Target, a glutaredoxin family protein from Gracilibacillus thailandensis: MKGENVMKQVILYSSDHCIFCVKMKEWLKQNQISYIDKNLKKREYSQELKQYNAVGIPFILIIDNKTNDKKIVQGFQPDLVKKYLND

Starting binder, a nanobody: QVQLQESGGGLVQAGGSLRLSCAASGNISDFFAMGWYRQAPGKEREFVASITLFGRTDYADSVKGRFTISRDNAKNTVYLQMNSLKPEDTAVYYCAVAVGFFGRSESLYDYWGQGTQVTVSS

The site on the target combines loop residues S15, H17, C18, L40, K41 and N53 through I57 with helical residues I19, S46, Q47, L49 and K50. Numbering runs sequentially along each chain, without an antibody scheme. All structures and outcomes here come from computation, and none is measured in an assay.

Each trial is compared with the parent sequence, the best design up to that point. Mutations are always in the binder.

## Trial 1

F54->L changes a CDR2 ring that rests against target L49, K50 and A54. Predicted binding is much weaker, and the complex has no reliable model. Leucine is still hydrophobic, so this patch probably needs the breadth of an aromatic ring.

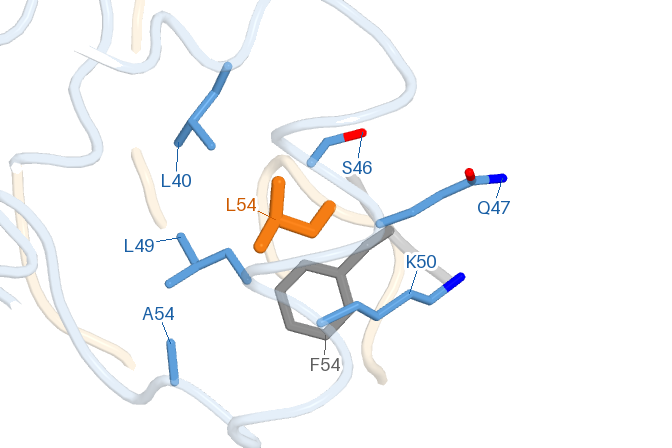
F54->L beside target L49, K50 and A54, with the old side chain in gray, the new one in orange and target residues in blue. The close-ups each come from a single predicted structure, whose polar contacts are dashed; some don't hold up in repeat predictions, and the text doesn't count them.

## Trial 2

L53->W, V99->L and L108->E come together. In CDR2, L53 touches target S46; in CDR3, V99 touches target H17 and C18, while L108 has no consistent contact. The result is a large predicted loss, with no dependable pose. Tryptophan may be too bulky, but no mutation can be singled out.

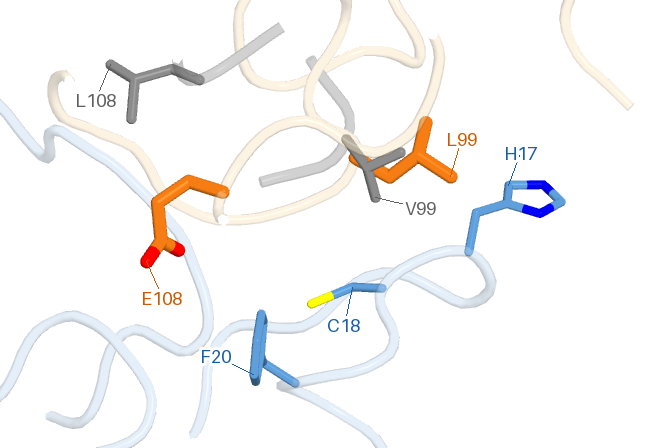
V99->L and L108->E, with target H17, C18 and F20.

## Trial 3

D30->N turns a CDR1 carboxylate, hydrogen bonded to target S15, into an amide. This is predicted to impair binding severely, and the binder's placement becomes uncertain. Asparagine is similar in size and can also hydrogen bond, so the contacts do not explain the drop.

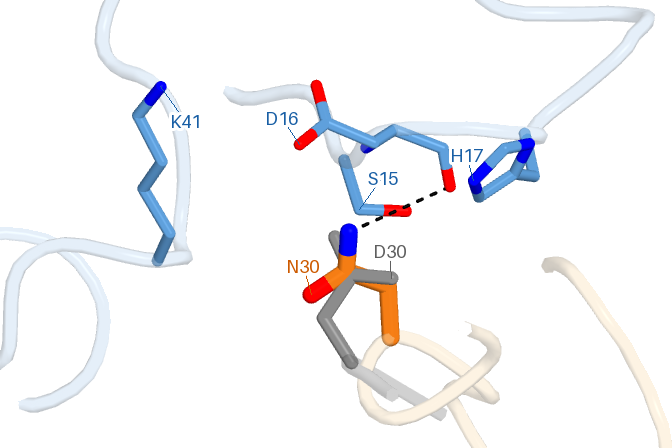
D30->N near target S15, D16, H17 and K41.

## Trial 4

I28->T alters a CDR1 residue lying against target H17. The mutation is predicted to weaken binding. Threonine makes no lasting contact with the target, probably because it offers too little nonpolar surface to cover the histidine ring.

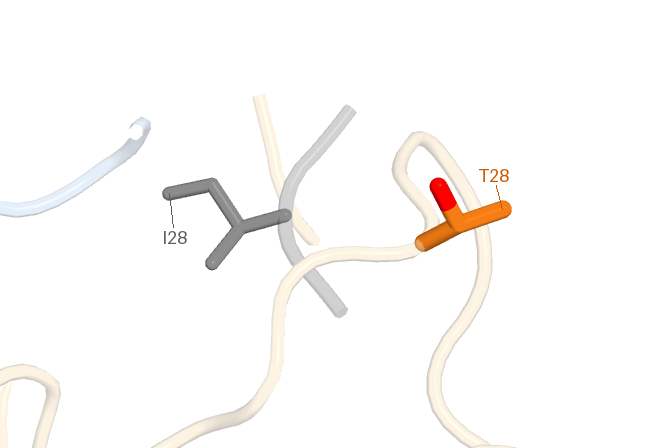
I28->T, with the old binder laid onto the new pose and no target residue close enough to draw.

## Trial 5

F32->L replaces a CDR1 ring that packs along target A54, V55, G56 and I57. A large predicted loss follows, leaving no trustworthy pose. Glycine leaves the target backbone exposed here, and a flat ring likely covers it better than a branched chain.

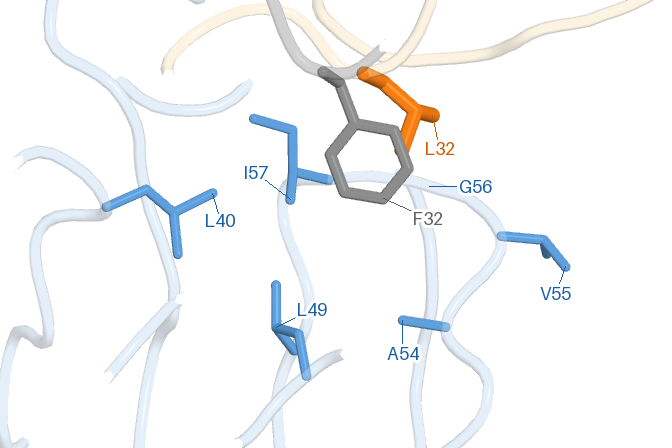
F32->L with target L40, L49 and the A54 to I57 loop.

## Trial 6

V99->A trims the CDR3 side chain that meets target H17 and C18. Predicted binding is weaker, and the model cannot place the binder with confidence. A lone methyl group may leave too much space unfilled.

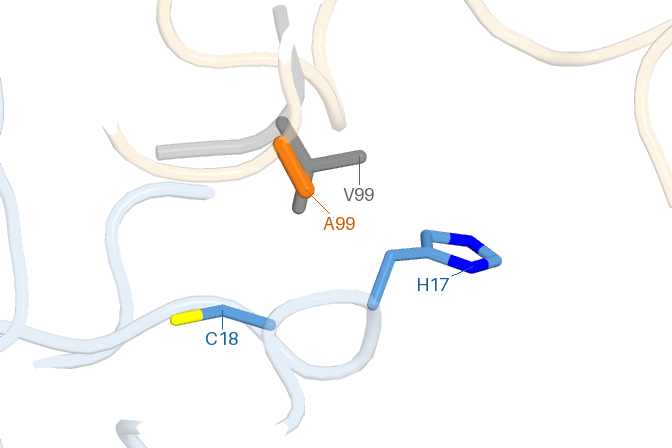
V99->A next to target H17 and C18.

## Trial 7

F102->M changes a CDR3 residue that both packs against target V55 and forms a backbone hydrogen bond with it. This is predicted to impair binding. The hydrogen bond survives but the packing goes, and new contacts from binder F101 to target G56 and G75 do not compensate. The ring seems to cover the valine better than a flexible chain does.

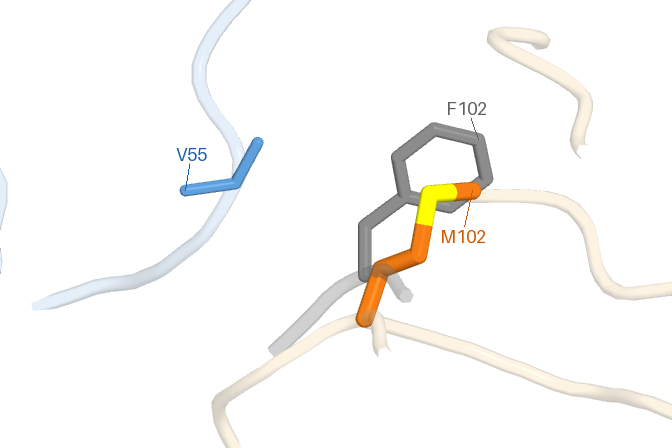
F102->M beside target V55.

## Trial 8

L53->I moves the branch point of the CDR2 side chain touching target S46. The mutation is predicted to strengthen binding greatly, and the variant becomes the parent sequence. I53 reaches target L40 as well as S46. Nearby, binder F54 adds packing against target Q47, and binder R56 gains a hydrogen bond to target N53. Branching closer to the backbone may seat the whole loop more snugly.

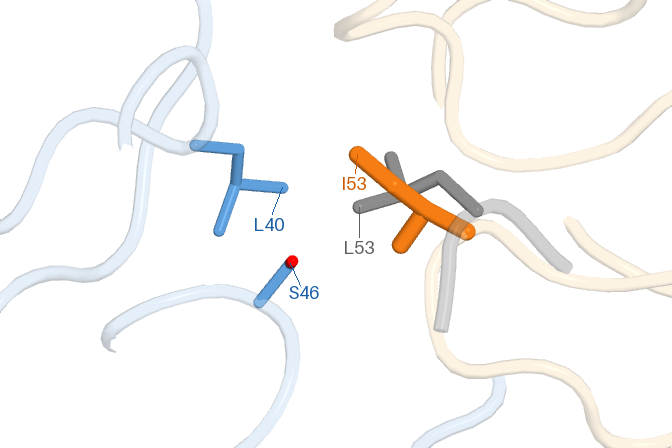
L53->I with target L40 and S46.

## Trial 9

D30->L puts a hydrocarbon in place of the aspartate, which now touches target L40 and K41 while still bonding to S15. Predicted binding is essentially unchanged, so the parent sequence stays. L30 packs against target L40, but the S15 bond is gone and binder I53 loses its own L40 contact. These changes may roughly cancel, and the negative charge appears dispensable.

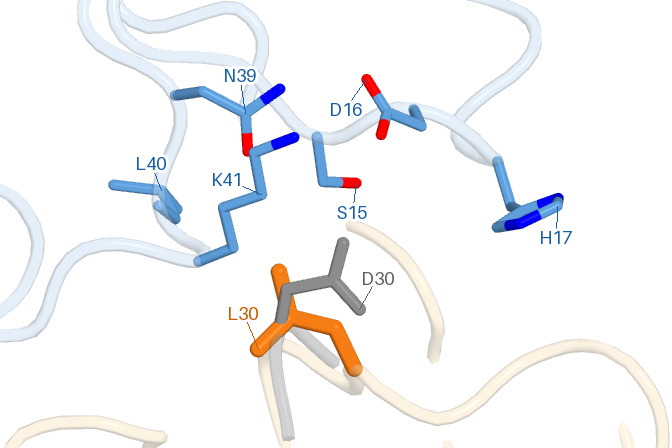
D30->L among target S15, H17, L40 and K41.

## Trial 10

G100->D adds a side chain to a CDR3 glycine whose backbone hydrogen bonds to that of target I57. The prediction is about level, and the mutation is not kept. D100 preserves the bond and touches target C18, while binder D30 loses its bond to target S15, a possible offset. The backbone pairing does not seem to require glycine.

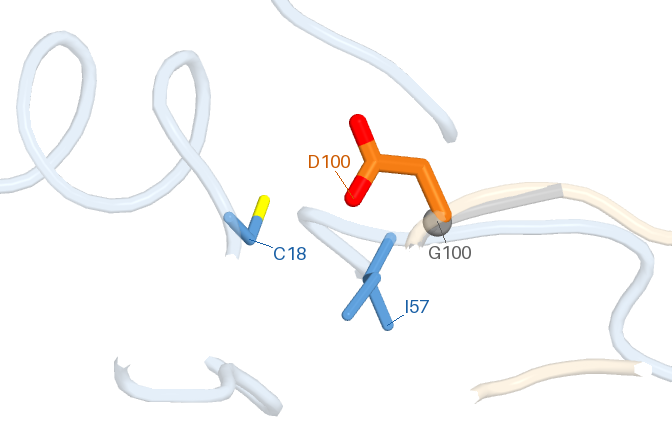
G100->D with target C18 and I57.

## Trial 11

I53->F places a ring where the CDR2 isoleucine meets target L40 and S46. It brings a large predicted loss. F53 touches the same residues, but binder F54 loses contact with target Q47. The extra bulk may nudge CDR2 away from the helix, though the contact change is modest for such a drop.

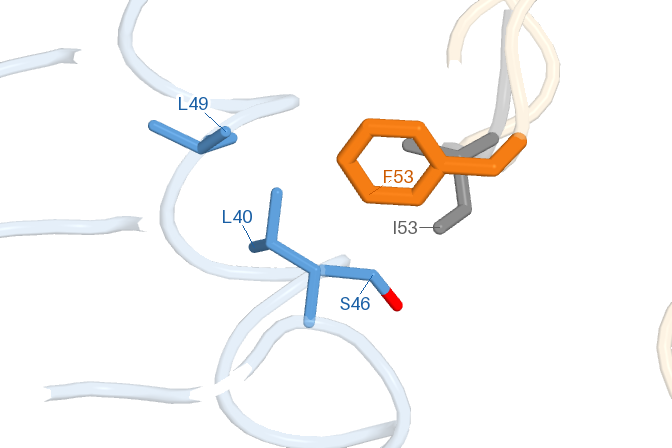
I53->F near target L40, S46 and L49.

## Trial 12

This trial combines F31->S, V99->N and F102->Y. F31 in CDR1 touches target H17, V99 touches H17 and C18, and F102 both packs against and bonds to V55. Predicted binding is far weaker, with no credible pose. Each mutation makes a nonpolar contact residue more polar, a plausible cost, but their shares cannot be separated.

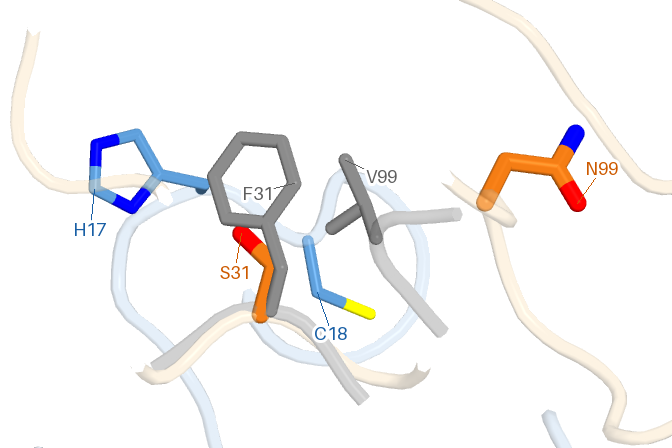
V99->N and F31->S near target H17 and C18, with the variant laid onto the earlier design's pose.

## Trial 13

F54->Y and V99->L are joined by G100->D. F54 lies against target Q47, L49, K50 and A54, V99 against H17 and C18, and G100 pairs with the I57 backbone. The set is predicted to improve binding, and all three mutations enter the parent sequence.

Y54 keeps the ring's contacts, extends to target N53 and hydrogen bonds to the A54 backbone. L99 only grazes target S15, H17 and I57, while D100 touches C18 and retains the I57 bond. Binder D30 loses its bond to target S15, and binder R56 gives up a bond to N53 but keeps the one to its backbone. The tyrosine hydroxyl is a plausible contributor, since G100->D was neutral alone, but this trial does not isolate it.

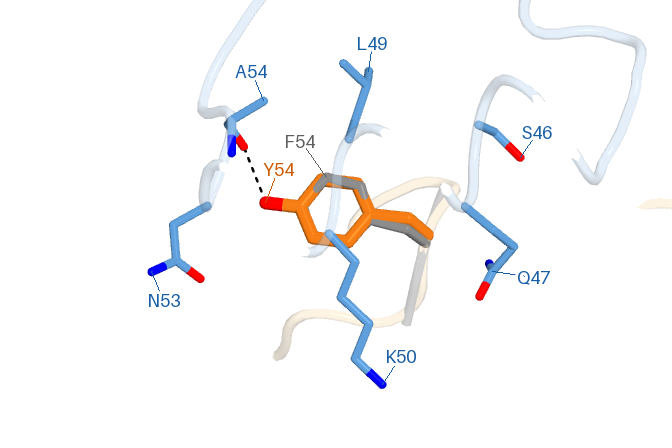
F54->Y with target Q47, L49, K50, N53 and A54.

## Trial 14

F32->Y, I53->L and F101->H span all three CDRs. F32 covers target L40 and A54 through I57, I53 touches L40 and S46, and F101 rests on G56. Together they are predicted to weaken binding sharply, and no convincing pose emerges. Undoing the isoleucine from trial 8 probably costs something, and the more polar rings may also suit these nonpolar contacts poorly.

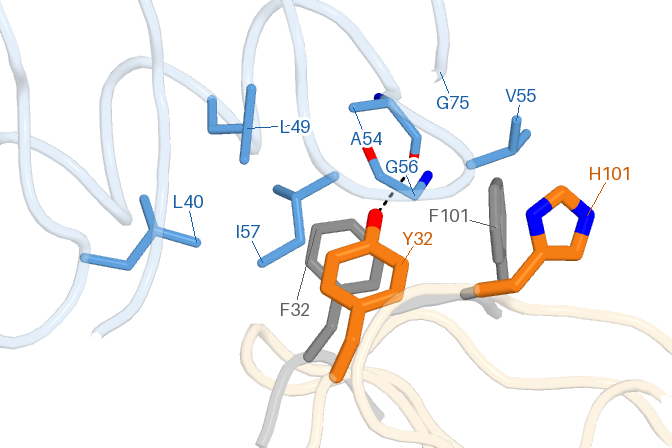
F32->Y and F101->H, with target L40, the A54 to I57 loop and G75.

## Trial 15

Y54->D, F101->S and F102->I each remove an aromatic ring. Y54 spans target Q47, L49, K50, N53 and A54, bonding to the A54 backbone; F101 touches G56, and F102 engages V55. The predicted loss is large and the docking unresolved. This fits the earlier single mutations at 54 and 102, although none of these three is tested alone.

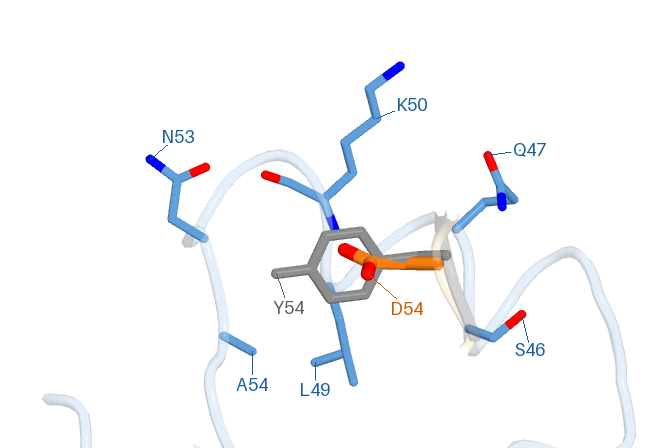
Y54->D near target Q47, L49, K50 and A54, with the variant laid onto the earlier design's pose.

## Trial 16

D30->L returns in the current parent sequence, where D30 touches only target K41. The result is a predicted gain, and the mutation is carried forward. L30 packs against target S15, L40 and K41, where a lysine's hydrocarbon stem can offer nonpolar surface. Unlike in trial 9, the aspartate has no S15 bond to give up, which may be why the same mutation now helps.

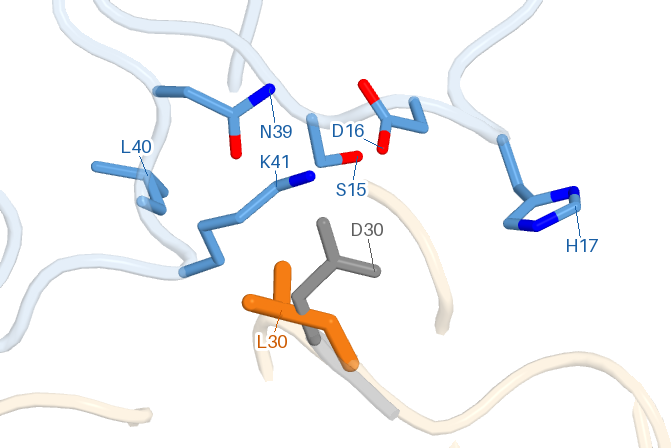
D30->L with target S15, L40 and K41.

## Trial 17

F32->I is combined with the CDR2 mutations T52->Y and R56->W. F32 covers target L40 and A54 through I57, T52 just brushes A54, and R56 bonds to the N53 backbone. Predicted binding is much weaker, and the pose is unreliable. Losing the F32 ring echoes trial 5, but crowding by the new rings or removal of the arginine could also matter.

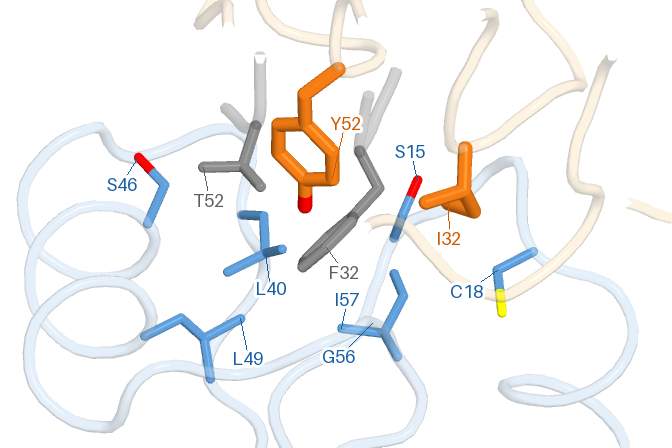
F32->I and T52->Y, with target L40, S46, L49, G56 and I57.

## The resulting design

The best design overall comes from trial 16 and carries D30->L, L53->I, F54->Y, V99->L and G100->D. Its predicted binding is much stronger than the starting binder's, and its interface is modelled with confidence.

Final sequence: QVQLQESGGGLVQAGGSLRLSCAASGNISLFFAMGWYRQAPGKEREFVASITIYGRTDYADSVKGRFTISRDNAKNTVYLQMNSLKPEDTAVYYCAVALDFFGRSESLYDYWGQGTQVTVSS

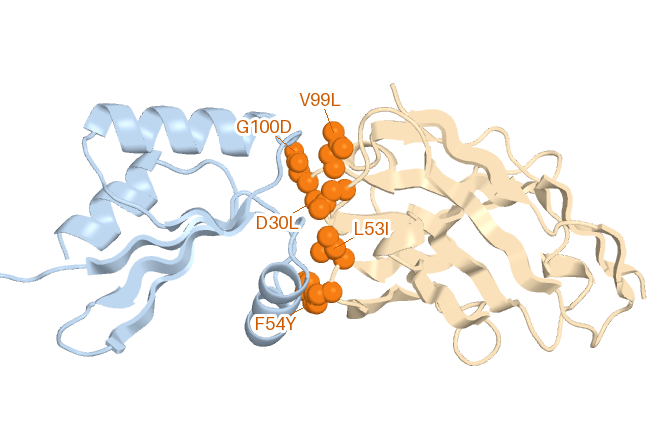
The whole final complex, with the target in pale blue, the binder in pale orange and side chains that differ from the start as orange spheres.

## What the target wants

The predictions favor aromatic cover along the target's A54 to I57 loop and the adjoining helix. That means phenylalanine at binder 32 and 102, and a ring at 54, where the best design has tyrosine. Binder F101 rests on target G56 but is never varied alone. Hydrogen bonds accompany this packing, from the backbones of binder 100 and 102 to those of target I57 and V55, and from binder Y54 and R56 to the backbones of target A54 and N53.

Elsewhere the predictions favor aliphatic side chains: isoleucine at binder 53 against target S46, isoleucine at 28 against H17, and valine or leucine at 99. Leucine at binder 30 suits target S15, L40 and K41, with a predicted gain only in the background where aspartate has already lost its hydrogen bond.

They argue against replacing the rings at binder 32, 54 or 102 with aliphatic chains, enlarging 53 to an aromatic, shrinking 28 or 99, and placing asparagine at 30.